# Designing a minibinder against a Clostridium CheW-like protein

The target is a CheW-like domain-containing protein from an unclassified Clostridium, and the sequence may cover just one domain.

Target sequence: MNREKEGCRMEIETARELLCFSSDGAYYAVDFLDIVEICIHIRLQFVPRQPEHFCGVFYYKGMIVPVVRLGGRREEMPDGNATVLVVKGKPDLFGILLPGSPWMESVEEKHLAKDHSGAVIPERWAAKGIYWKHDRMICLLDIDRSKEMLSADVRI

The 87-residue starting binder: GKKAKKLIDKLKSLLSEFLDFAEENGISPENMYLKNVAGAPLRDIKALKETKDEKEKKKLEKYLEEQIEFLEKNIDIFKQEAKLKKQ

The target's site includes a loop running from Gln45 to Phe54, strand residues such as Val57, Tyr59, Ile64, Pro66 and Asp92, and a helix and tail from Lys147 to Ile156.

All structures and binding effects here are computed, and none is measured in a laboratory. Each round makes substitutions in the incumbent, the best binder so far. The first incumbent is the starting design, which has no reliably modelled position on the target.

## Round 1: Asn31Lys, Val37Ile and Phe70Leu

Q: What do Asn31Lys in a binder loop, Val37Ile in helix 2 and Phe70Leu in helix 3 do together?

A: The variant scores below the incumbent and is dropped. Neither design docks convincingly, so no contacts explain the difference.

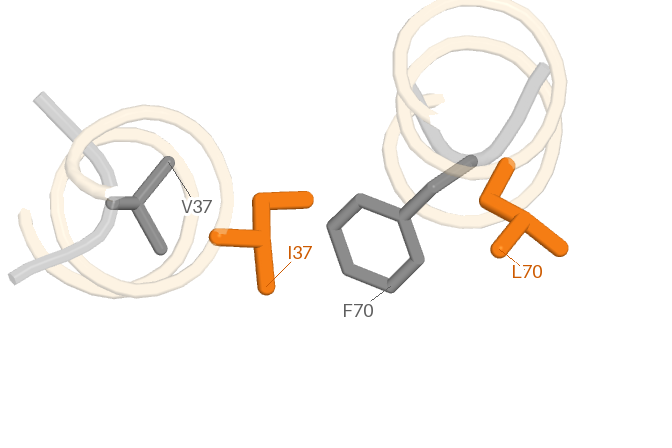
Phe70Leu and Val37Ile are overlaid with old side chains gray and new ones orange; target residues, blue in these close-ups, are too distant to appear. These views use one predicted model apiece and draw its polar contacts as dashes; the text follows the consensus of the predictions, so the two can differ.

## Round 2: Phe70His

Q: How does Phe70His, in helix 3, change predicted binding?

A: Predicted binding is stronger, and this becomes the incumbent. A credible complex appears, with His70 resting against the target's Val47 and Pro48 and hydrogen bonding to the backbone of Phe46. Histidine keeps a flat ring while adding nitrogens that can pair with exposed backbone, which phenylalanine and leucine side chains cannot do. That may help locate the binder.

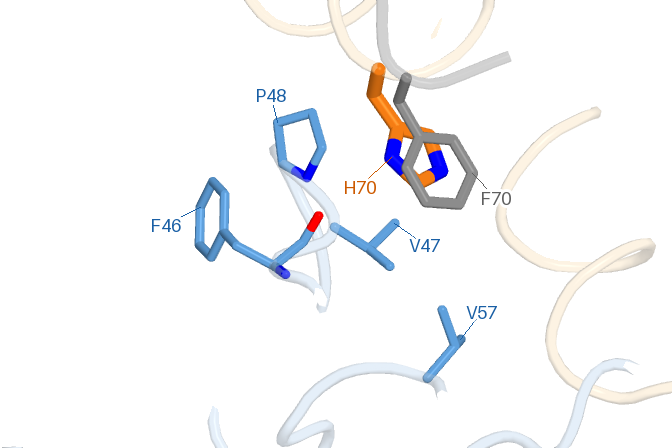
Phe70His is shown with target Phe46, Val47, Pro48 and Val57.

## Round 3: Arg43Glu and Glu81Ser

Q: What follows from Arg43Glu in helix 2 with Glu81Ser in helix 3?

A: Predicted affinity falls sharply, so the incumbent stays. Arg43 grazes the target's Arg49, Val154 and Arg155, while Glu81 lies against Tyr59. The variant has no dependable placement, and either the charge reversal or the shortened side chain could be responsible.

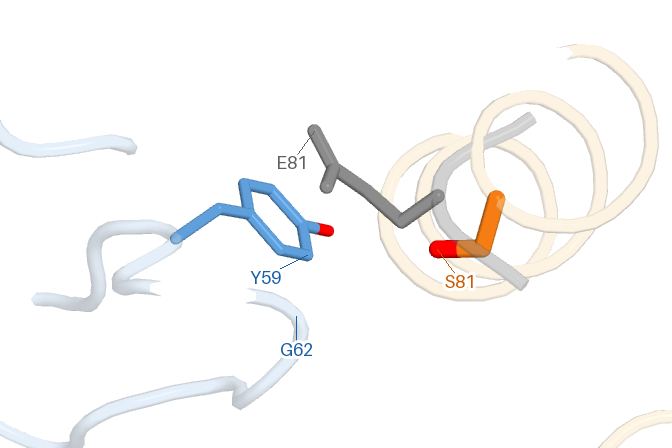
Glu81Ser is overlaid on the incumbent's pose beside target Tyr59 and Gly62.

## Round 4: Tyr33His

Q: What is the effect of Tyr33His in helix 2?

A: It is predicted to be very harmful and is discarded. Tyr33 sits against the target's Val47, Val57 and Ile64, and with histidine the docking becomes uncertain. A smaller, more polar ring probably covers this hydrophobic patch poorly.

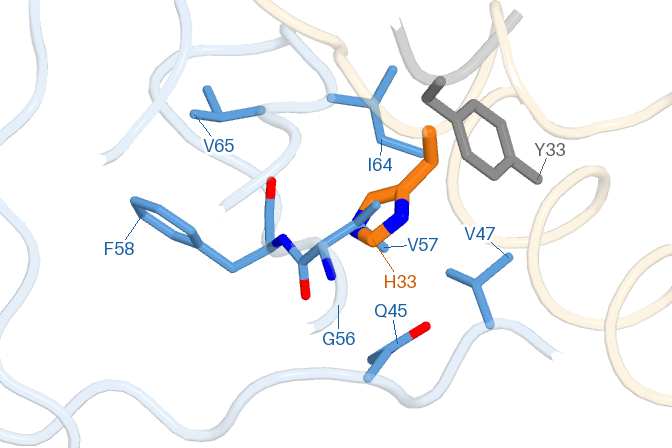
Tyr33His is overlaid on the incumbent's pose near target Val47, Val57 and Ile64.

## Round 5: Tyr63Asp

Q: How does Tyr63Asp, in helix 3, fare?

A: Predicted binding is weaker, and tyrosine stays. Its ring lies against the target's Arg49, whereas the aspartate variant finds no reliable position. Although aspartate complements arginine's charge, it may be too short to replace the broad surface of a ring.

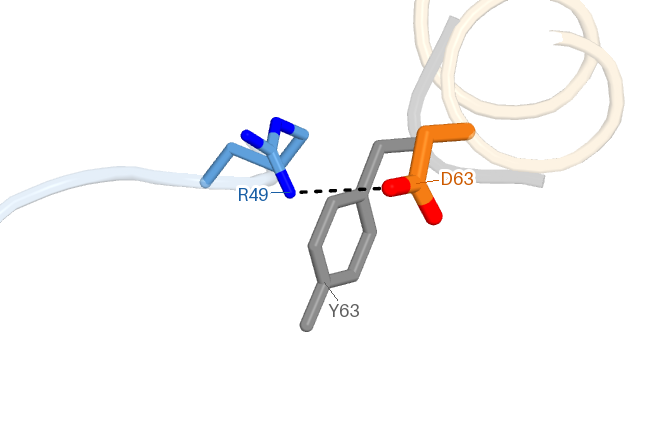
Tyr63Asp is shown beside target Arg49.

## Round 6: Glu66Asp, Gln67Asp and Phe78Tyr

Q: What happens when helix 3 takes Glu66Asp, Gln67Asp and Phe78Tyr?

A: The trio scores far below the incumbent and is set aside. Glu66 and Gln67 touch the target's Pro48, Gln67 also meets Arg49, and Phe78 contacts Tyr59 and Ile64. The variant cannot be placed with confidence. Shorter reach or the added hydroxyl might be the cause, but their effects cannot be separated.

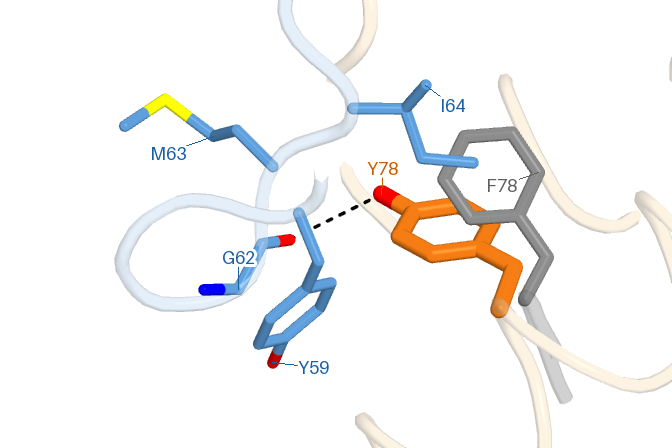
Phe78Tyr is shown with target Tyr59, Gly62, Met63 and Ile64.

## Round 7: Ser28Gly and Glu81Phe

Q: Where do Ser28Gly in the loop and Glu81Phe in helix 3 leave the design?

A: Predicted affinity falls steeply, and neither is kept. Ser28 only brushes the target's Pro91 and Asp92, and Glu81 leans on Tyr59. The variant has no clear binding position, perhaps because glycine loosens the loop or phenylalanine fits awkwardly.

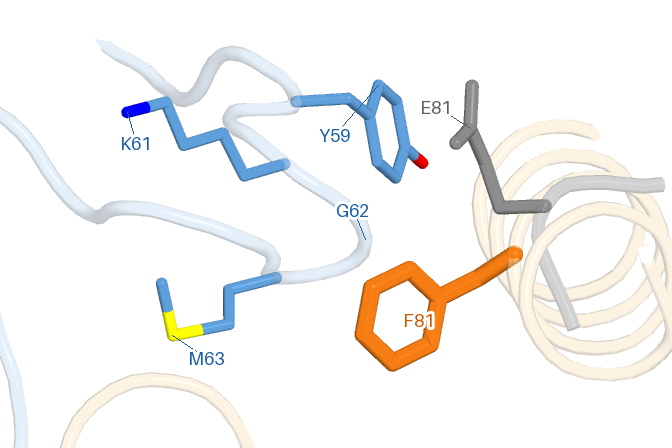
Glu81Phe is overlaid on the incumbent's pose near target Tyr59, Lys61, Gly62 and Met63.

## Round 8: Tyr33His, Ala40His and Tyr63Phe

Q: What comes of combining Tyr33His and Ala40His in helix 2 with Tyr63Phe in helix 3?

A: Predicted binding is much weaker, and the incumbent stands. The model no longer supports Tyr33's hydrophobic contacts, Ala40's light touch on target Arg49 and Gln50, or Tyr63's contact with Arg49. Tyr33His alone is enough for such a loss, so little is learned about the other substitutions.

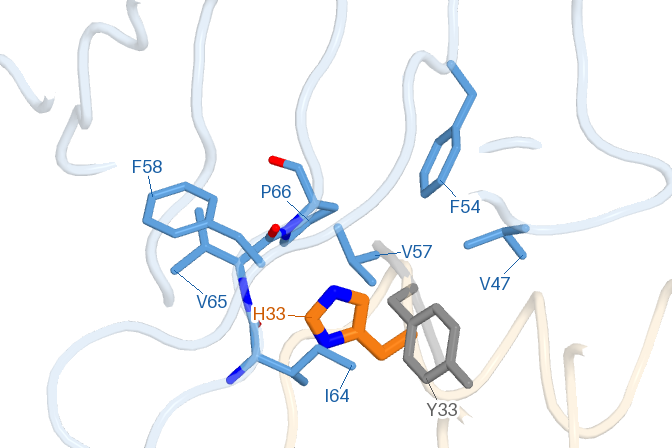
Tyr33His is overlaid on the incumbent's pose amid target Val47, Phe54, Val57, Ile64 and Pro66.

## Round 9: Met32Ile and Asn36Tyr

Q: How do Met32Ile and Asn36Tyr, both in helix 2, affect the prediction?

A: Predicted affinity rises greatly, and both enter the incumbent. Asn36 contacts only the target's Gln50. Tyr36 hydrogen bonds to Gln50 through its own backbone, spreads over Gln50, Pro51, His53, Phe54 and Val154, and adds hydrogen bonds to His53 and the Leu150 backbone. A large ring with a polar tip seems well suited to bridging the target's loop and tail.

Ile32 retains methionine's contacts with Pro66, Phe94 and Leu150, gains Lys147, and gives up Phe54, Val68 and Ser151. Elsewhere, binder Asn74 gains a hydrogen bond to Gln45, and Asn31 loses one to the Ile64 backbone. Tyr36 has the more striking new contacts, but neither substitution is tested alone.

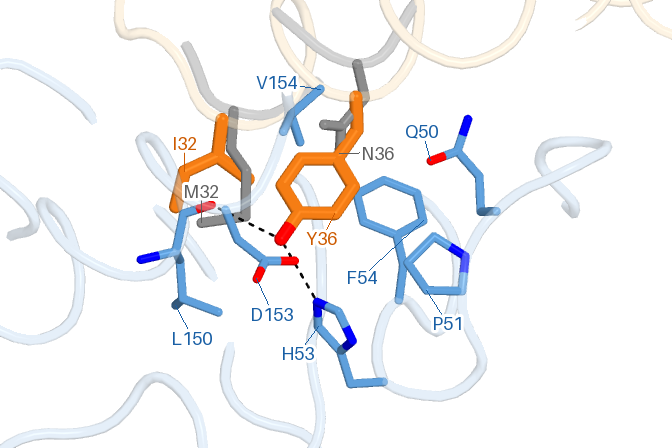
Asn36Tyr and Met32Ile are shown with target Gln50, Pro51, His53, Phe54, Leu150 and Val154.

## Round 10: Tyr33His

Q: What does Tyr33His do alongside Ile32 and Tyr36?

A: It scores far below the incumbent, which keeps its tyrosine. Tyr33 now covers the target's Val57, Ile64 and Pro66, and histidine again leaves the docking unresolved. The new neighbours apparently cannot make up for a smaller, more polar ring here.

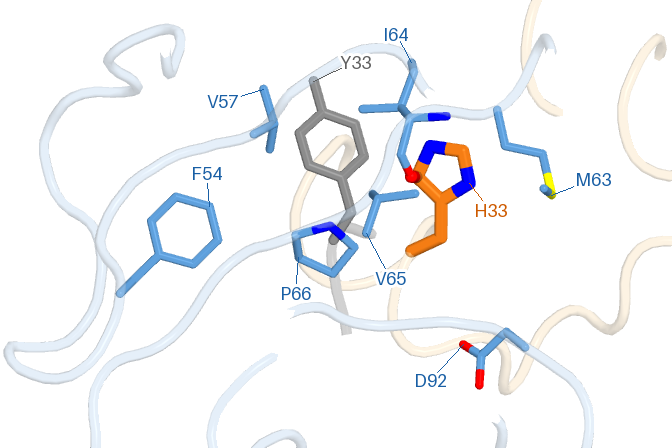
Tyr33His is shown near target Phe54, Val57, Ile64 and Pro66.

## Round 11: Gly39Ala, Glu61Gln and Asn74Met

Q: What results from Gly39Ala in helix 2 plus Glu61Gln and Asn74Met in helix 3?

A: The set is predicted to be helpful and is carried forward. Gly39 merely skims the target's Val154 and Ile156, whereas Ala39 settles against Val154; alanine also generally favors helices. Met74 trades asparagine's hydrogen bonds with Gln45 and Tyr59 for hydrophobic contact with Ile64. Position 61 has no lasting target contact either way.

Binder Ile32 also regains Phe54, and Tyr36 adds a hydrogen bond to the Asp153 backbone. Better nonpolar packing may outweigh the lost bonds, though no single substitution can take the credit.

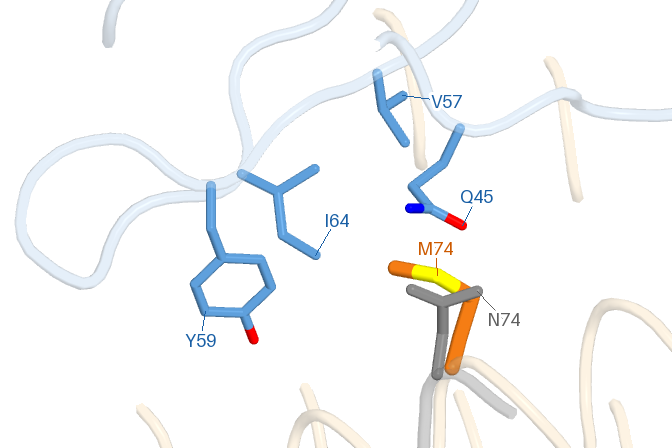
Asn74Met is shown with target Gln45, Val57, Tyr59 and Ile64.

## Round 12: Asn31Asp

Q: How does the binder's loop respond to Asn31Asp?

A: Predicted binding is far weaker, so asparagine remains. In this incumbent, Asn31 hydrogen bonds to the target's Asp92 and once more to the Ile64 backbone. The aspartate variant lacks a trustworthy placement. Its shape is similar, but it probably suffers from losing the amide's hydrogen bond donor and bringing negative charge toward Asp92.

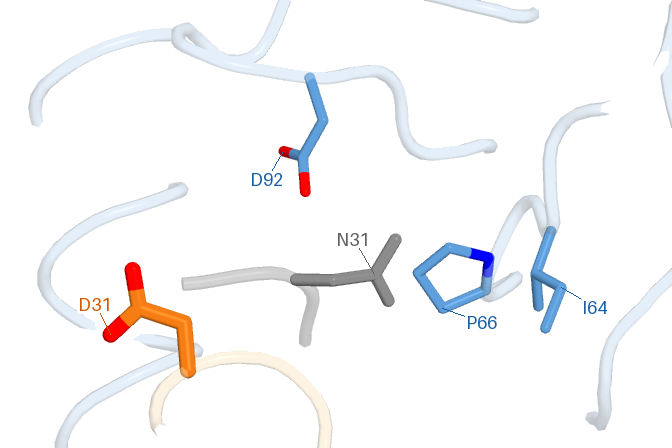
Asn31Asp is overlaid on the incumbent's pose beside target Ile64, Pro66 and Asp92.

## Round 13: Glu66Arg

Q: What does Glu66Arg, a charge reversal in helix 3, do?

A: Predicted affinity falls a long way, and Glu66 is retained. Both side chains rest on the target's Pro48, so the contacts do not explain the loss.

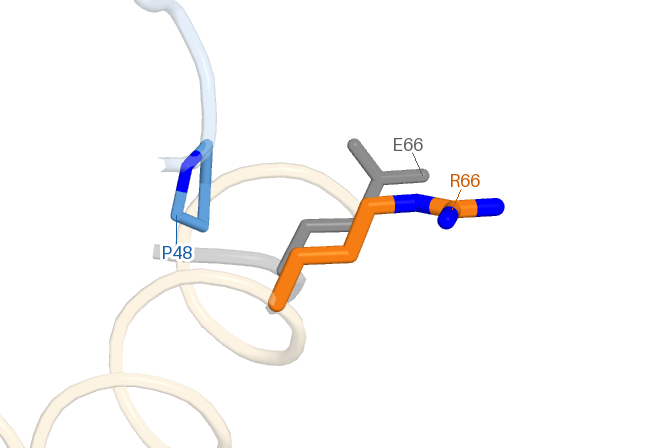
Glu66Arg is shown beside target Pro48.

## Round 14: Asn31Asp and Glu81Ile

Q: How does Asn31Asp in the loop fare together with Glu81Ile in helix 3?

A: The pair is predicted to be very harmful and is not adopted. Asp31 loses asparagine's hydrogen bonds and sits close to the like-charged target Asp92, supporting the idea of repulsion. Ile81 gives up Tyr59 and only grazes Gly62. Since Asn31Asp is damaging alone, isoleucine's share is unknown.

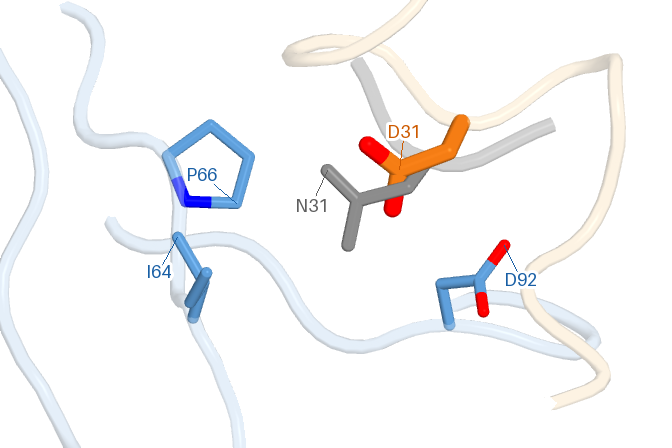
Asn31Asp is shown with target Ile64, Pro66 and Asp92.

## Round 15: Glu30Thr

Q: What is the result of Glu30Thr in the binder's loop?

A: It scores far below the incumbent, which is unchanged. Glu30's backbone hydrogen bonds to the target's Lys147 and Ser151, while Thr30 just brushes Asp92. Binder Asn31 also loses its packing against Asp92, and Ile32 loses Phe94 and Lys147. Threonine branches near the backbone and may reshape the loop, displacing its neighbours.

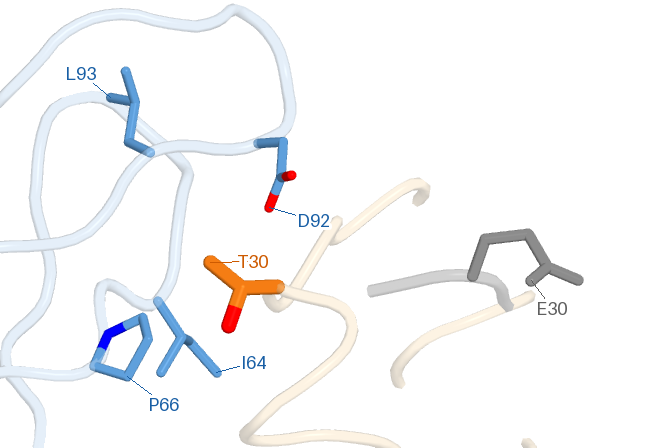
Glu30Thr is shown in an overlay with target Ile64, Pro66, Asp92 and Leu93.

## The final design

The best design is the incumbent from round 11, carrying Met32Ile, Asn36Tyr, Gly39Ala, Glu61Gln, Phe70His and Asn74Met. Its predicted binding is far stronger than the start's, and its interface is confidently modelled.

Final sequence: GKKAKKLIDKLKSLLSEFLDFAEENGISPENIYLKYVAAAPLRDIKALKETKDEKEKKKLQKYLEEQIEHLEKMIDIFKQEAKLKKQ

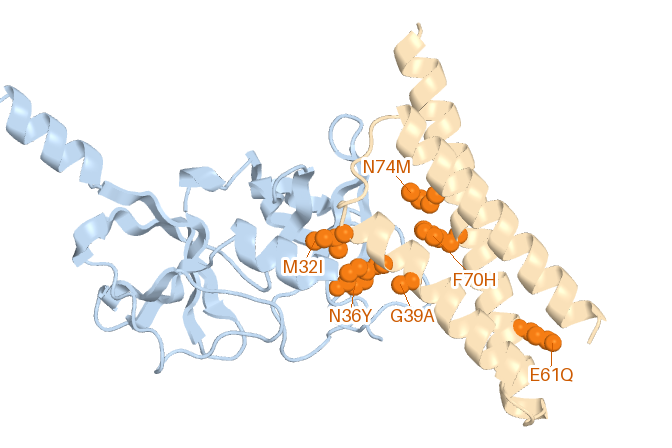
The final complex shows the target in pale blue, the binder in pale orange and side chains that differ from the start as orange spheres.

## What this target wants from a binder

The predictions favor a hydrophobic center on binder helix 2, with Tyr33 covering the target's Val47, Phe54, Val57, Ile64 and Pro66, and Ile32 reaching Phe94 and Leu150. Beside them, Tyr36 combines a broad ring with hydrogen bonding around His53, and small Ala39 meets Val154. The preceding loop does best with Glu30 and a neutral amide, Asn31, facing target Asp92.

On helix 3, the predictions favor histidine at 70 against the target's Val47 and Pro48, although its early bond to Phe46 is absent from the final model. Binder Tyr63 and Gln67 flank target Arg49, which forms a salt bridge with Asp44 from helix 2. Nonpolar Met74, Ile77 and Phe78 cover the target's Ile64 and Tyr59. The evidence for Ile32, Tyr36, Ala39 and Met74 comes only from combined substitutions.

The single substitutions argue against threonine at binder position 30, aspartate at 31 or 63, histidine at 33 and arginine at 66. Every variant replacing Glu81 also has much weaker predicted binding, but always with another substitution, so keeping it is a precaution.